# Shaping a minibinder for a Shewanella glycosyl transferase family protein

The starting design is a 91-residue minibinder that rests three helices and a loop against its target, a glycosyl transferase family 28 C-terminal domain-containing protein from Shewanella.

Target sequence: MNIFVTVGHTRFDSLFKQIDEIHRDDWHFISQMYDGTYTPKNGEHIAYTHEIGTYYENADVVITHAGAGTVYNLLEMGKPTIVVANSDRIDTHQEDLIRYVEDCRFAQVCRNLDDLEGLISNVDAFVAEKYHSEPFAGAGDISKALGLID

Starting binder: SLKEKVEKMIDKAEKIEGKHRNPEVAKGTEKFTNQMKEILHELEKIEEDKEKNGKDNEEKVKELEEKYEKLKKELLKFLQDLEEEEKKKSQ

Binder helices 1 and 3 meet a hydrophobic patch around target Ile142, Leu146 and Leu148. The loop after helix 1 reaches target Tyr100 and Phe136, while helix 2 runs past target Tyr72, Thr70 and His9. All structures and binding changes here are computed, not measured.

## 1. N34T

Binder Asn34, on helix 2, touches and hydrogen-bonds to target His9. Does the N34T variant hold the target more tightly?

Prediction: Seemingly not; its modelled grip loosens. No reliable placement emerges, but threonine may be too short to replace the amide's hydrogen bond.

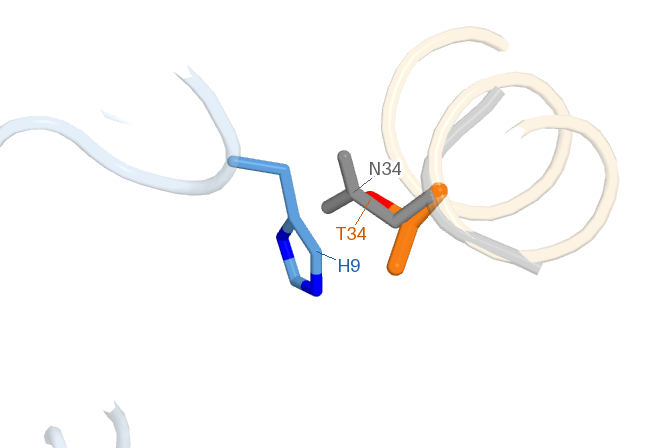
N34T beside target His9, with the old side chain gray, the new one orange and the target blue. These views use one predicted model apiece and draw its polar contacts as dashes; the discussion ignores those that don't recur across predictions.

## 2. A26K

Binder Ala26, on helix 2, nestles against target Ala68 and Tyr72. Could A26K boost binding?

Prediction: No, it is expected to reduce binding sharply. The binder's position becomes uncertain, probably because lysine overfills a space suited to a methyl group.

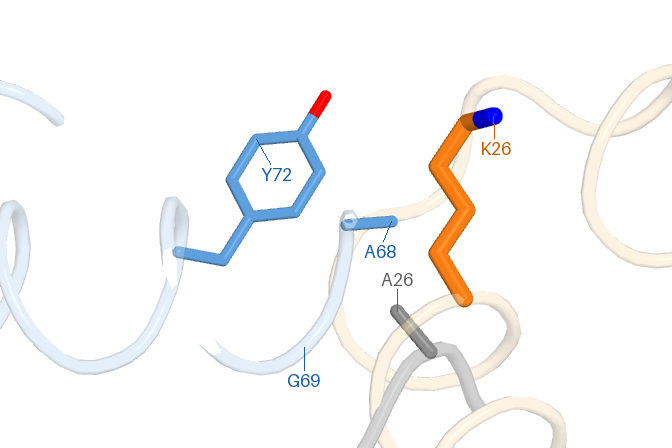
A26K with target Ala68, Gly69 and Tyr72.

## 3. I16F

Binder Ile16, on helix 1, leans on target Ile142 and Leu146. Is I16F worth making?

Prediction: Not for binding; little change is expected. Phenylalanine keeps target Leu146 and trades Ile142 for Ala145, apparently an even hydrophobic exchange. The parent sequence keeps isoleucine.

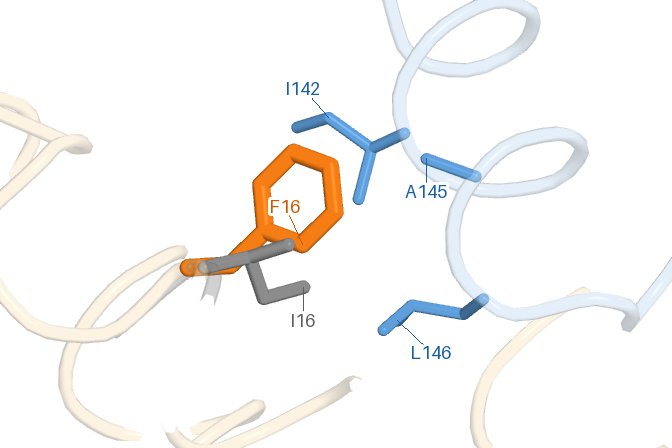
I16F with target Ile142, Ala145 and Leu146.

## 4. E30R

Binder Glu30, on helix 2, touches target Gly69 and hydrogen-bonds to Thr70's backbone and side chain. Does E30R tighten the hold?

Prediction: Seemingly not; the computed grip loosens greatly, with no dependable pose. Backbone NH groups at the start of a target helix tend to welcome a carboxylate, so long, positive arginine is plausibly a mismatch.

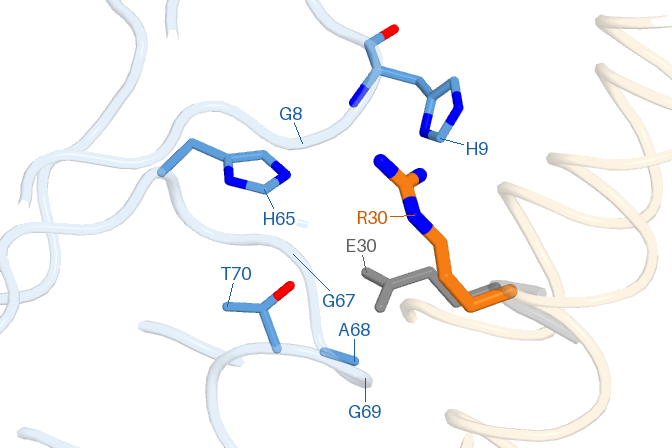
E30R near target His9, His65, Gly69 and Thr70.

## 5. A26F

Binder Ala26 still sits against target Ala68 and Tyr72. Could the aromatic swap A26F raise affinity?

Prediction: No, a steep drop is predicted, and the docking is uncertain. Since charged and aromatic replacements both fare badly, size is the likely problem.

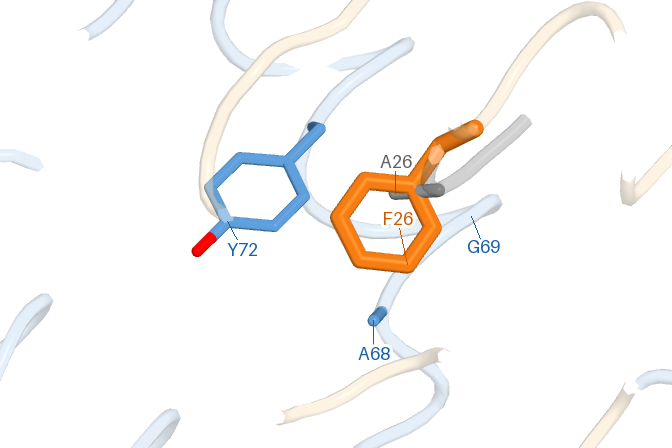
A26F with target Ala68, Gly69 and Tyr72.

## 6. E30L, N34L and L76I

Binder Glu30 and Asn34 hydrogen-bond to target Thr70 and His9 respectively, while Leu76 on helix 3 touches target Leu148 and Ile149. Are E30L, N34L and L76I worthwhile together?

Prediction: Probably not; binding is predicted to fall heavily. No trustworthy arrangement emerges. Removing helix 2's polar anchors is a plausible cause, though the swaps cannot be judged separately.

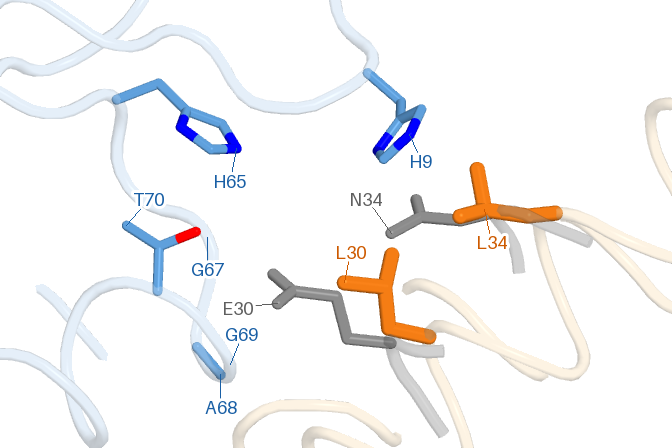
E30L and N34L near target His9, Gly69 and Thr70.

## 7. M9D, P23A and L79W

Binder Met9 on helix 1 touches target Leu146, and Leu79 on helix 3 touches target Ile142. Binder Pro23 opens helix 2 against target Tyr72, Glu76, Tyr131 and Ser133. Does a variant with M9D, P23A and L79W hold on more tightly?

Prediction: Seemingly yes, its modelled grip tightens, and it becomes the parent sequence. Binder Asp9 has no consistent partner, Ala23's backbone hydrogen-bonds to target Ser133, and Trp79 covers target Ile142 and Leu146. Binder Arg21 also gains a backbone bond with target Glu134. Replacing proline frees a backbone NH, which may help, but no single swap can be credited.

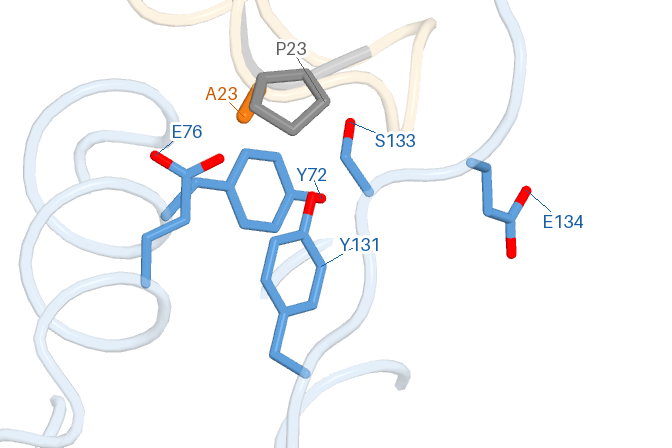
P23A among target Tyr72, Glu76, Tyr131, Ser133 and Glu134.

## 8. E30D

Binder Glu30 now hydrogen-bonds to both target Gly69 and Thr70. Could E30D strengthen binding?

Prediction: No, binding is expected to stay level, and Glu30 remains. Aspartate bonds only to target Gly69's backbone, while helix 1's contacts rearrange. Set beside arginine, this suggests that charge matters more than exact reach.

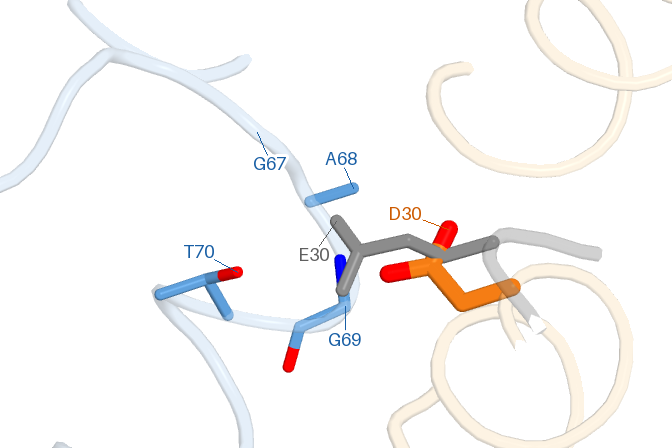
E30D with target Gly67, Ala68, Gly69 and Thr70.

## 9. R21W

In the binder's loop, Arg21 lies against target Tyr100 and Glu134, its backbone bonding to target Tyr131 and Glu134. Is R21W worth a try?

Prediction: Probably not; a large loss is predicted. The complex cannot be modelled with confidence. Tryptophan may fit poorly, and it removes a positive charge beside an acidic target residue.

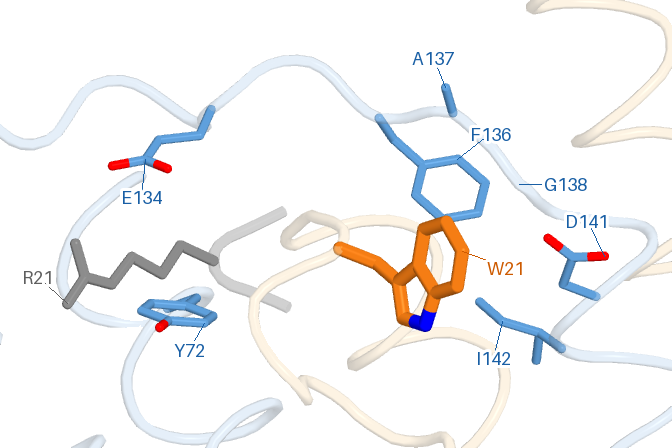
R21W laid onto the parent's pose, near target Tyr72, Glu134, Phe136 and Ile142.

## 10. K15Q, I16F and K37Y

On helix 1, binder Lys15's backbone bonds to target His93, and Ile16 touches target Ile142, Ala145 and Leu146. Binder Lys37, on helix 2, bonds to target His9's backbone. Do K15Q, I16F and K37Y give a firmer hold?

Prediction: Seemingly not; the computed grip stays similar, and none is kept. Gln15 touches target His93, Phe16 target Ile142 and Ala145, and Tyr37 target His9. The binder shifts, and a new salt bridge from its Lys19 to target Asp141 may help offset lost hydrogen bonds.

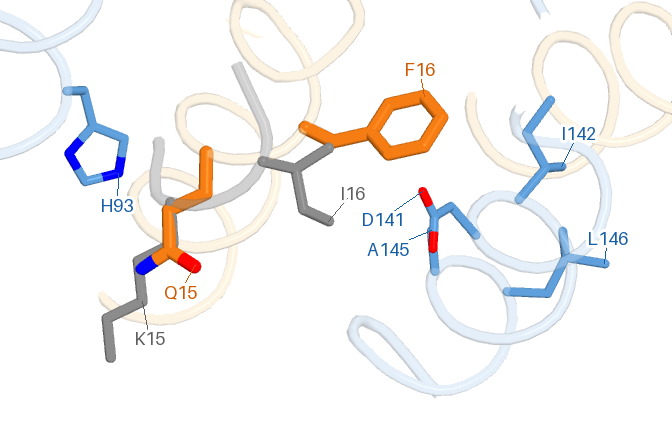
I16F and K15Q with target His93, Ile142, Ala145 and Leu146.

## 11. R21E

Binder Arg21 still rests on target Tyr100 and Glu134. Could reversing its charge with R21E boost affinity?

Prediction: No, predicted binding drops sharply. Glutamate keeps both neighbors, though the backbone bond to target Tyr131 disappears. Contacts alone hardly explain so large a loss. Both replacements here remove the positive charge, and this one may also repel target Glu134.

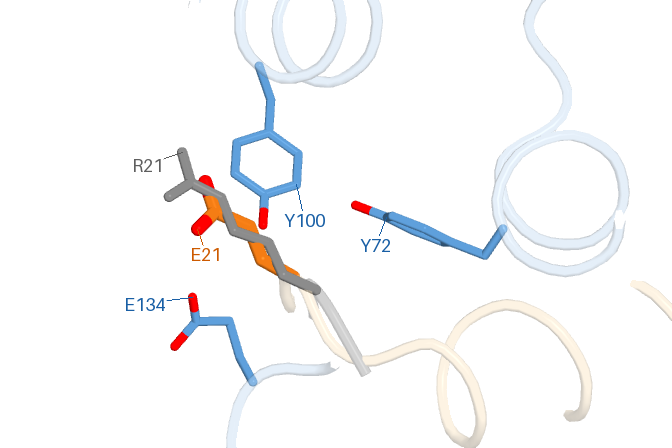
R21E with target Tyr72, Tyr100 and Glu134.

## 12. N34V

Binder Asn34 offers target His9 a hydrogen bond. Would N34V be worthwhile?

Prediction: Probably not; binding is predicted to fall. Valine touches target His9 without bonding, and binder Glu30 and Glu38 lose bonds to target Gly69 and His9. Like threonine, it seems a poor substitute for the amide.

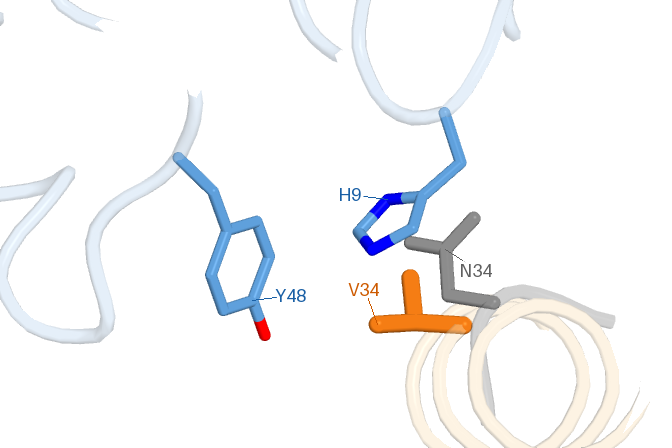
N34V with target His9 and Tyr48.

## 13. L75I

Binder Leu75, on helix 3, meets target Leu148. Does the L75I variant cling more tightly?

Prediction: Seemingly not; its modelled grip is much the same. Isoleucine keeps that contact, suggesting either hydrophobic shape serves. The parent sequence stands.

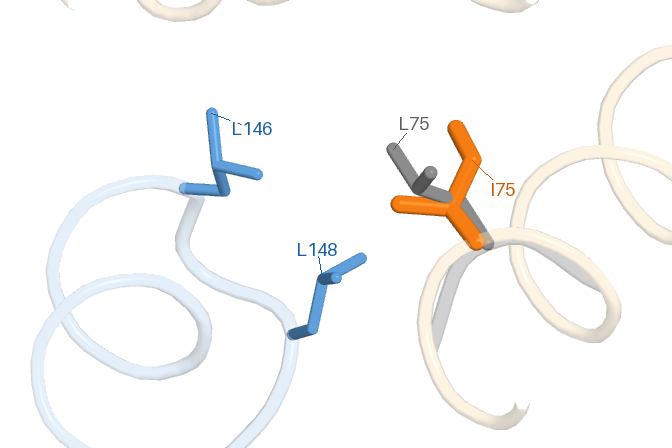
L75I with target Leu146 and Leu148.

## 14. K12Y, E14S and K27N

On helix 1, binder Lys12 touches target Leu146, and Glu14 grazes target Arg89 and His93. Binder Lys27, on helix 2, contacts target Gly69 and Asn73 and forms a salt bridge with Glu76. Could K12Y, E14S and K27N improve binding?

Prediction: No, they are expected to reduce it. Tyr12 spreads over target Ile142, Ala145 and Leu146, Ser14 brushes target His93, and Asn27 retains only target Gly69. The lost salt bridge is a suspect, but is not tested alone.

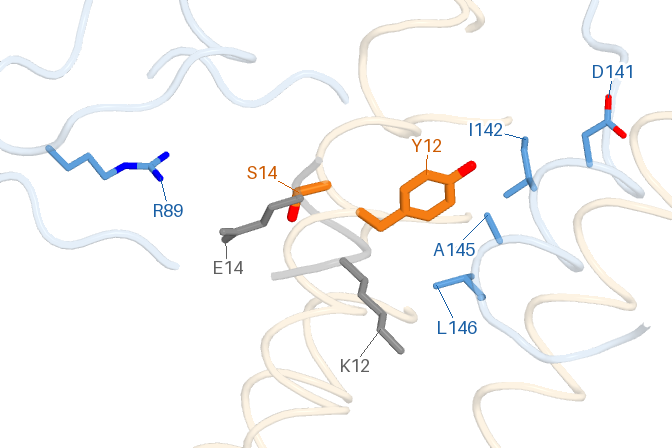
K12Y and E14S with target Arg89, Ile142, Ala145 and Leu146.

## 15. H20M

Binder His20, in the loop, touches target Phe136 and Ile142. Is H20M worth it?

Prediction: Probably, yes. A gain is predicted, and the swap joins the parent sequence. Met20's backbone bonds to target Tyr72, binder Lys19 and Arg21 engage target Asp96, and binder Asp11 bonds to target His93. The benefit seems to come from a resettled loop more than from methionine's own packing.

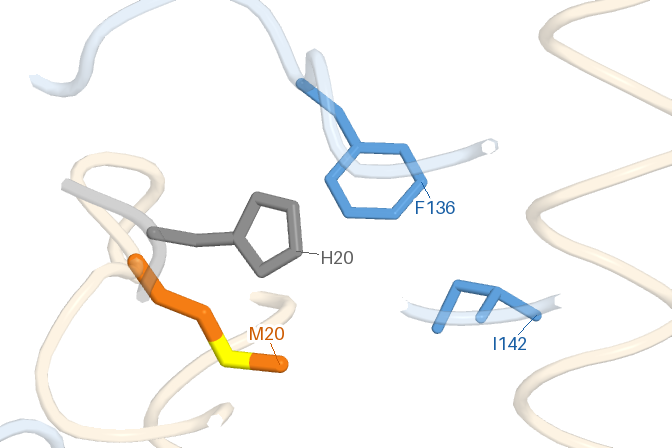
H20M with target Phe136 and Ile142.

## 16. W79L

Binder Trp79 now contacts target Ile142, Ala145 and Ile149. Does W79L, restoring leucine, tighten the grip?

Prediction: Seemingly yes; computed binding improves, and the swap is kept. Leu79 settles against target Phe136, while binder Glu17, Asn22 and Lys37 gain hydrogen bonds to target Ala68, Ser133 and His9 respectively. Binder Asp11 loses its bond to target His93. The smaller side chain may let the helices seat better.

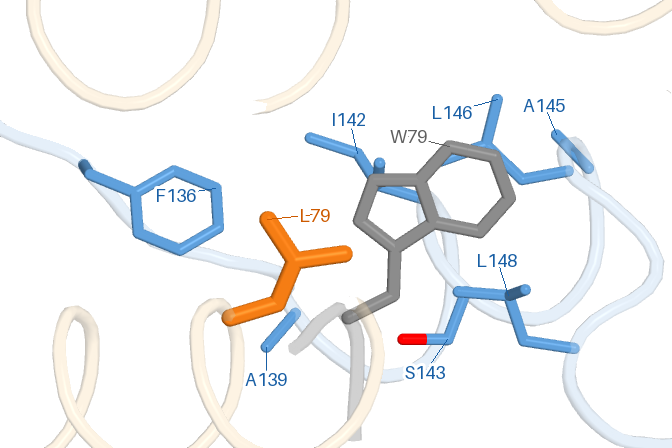
W79L near target Phe136, Ile142, Ala145 and Leu146.

## What this target wants

The best design carries M9D, H20M and P23A, and is predicted to bind far better than the start, with a confidently modelled interface.

Final binder: SLKEKVEKDIDKAEKIEGKMRNAEVAKGTEKFTNQMKEILHELEKIEEDKEKNGKDNEEKVKELEEKYEKLKKELLKFLQDLEEEEKKKSQ

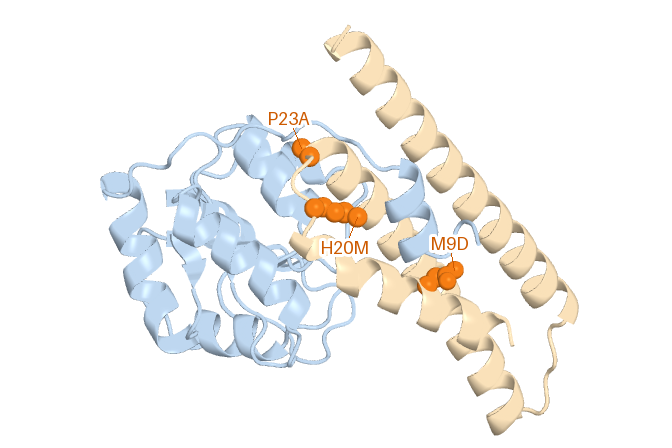
The final complex, with the target pale blue, the binder pale orange and side chains differing from the start as orange spheres.

The predictions favor an interface carried by the binder's loop and helix 2: positive Arg21 beside target Tyr100 and Glu134, tiny Ala26 against target Ala68 and Tyr72, an acid at position 30 facing target Gly69 and Thr70, and Asn34's amide by target His9. They also favor methionine at binder position 20 and, less certainly, Ala23 and Lys27, which are tested only in combinations.

Toward the target's hydrophobic patch, binder positions 16 and 75 tolerate the hydrophobic alternatives tried, while position 79 prefers leucine to tryptophan once Met20 is present. The predictions argue against bulk at binder position 26, losing the charge at 21 or 30, and threonine or valine at 34.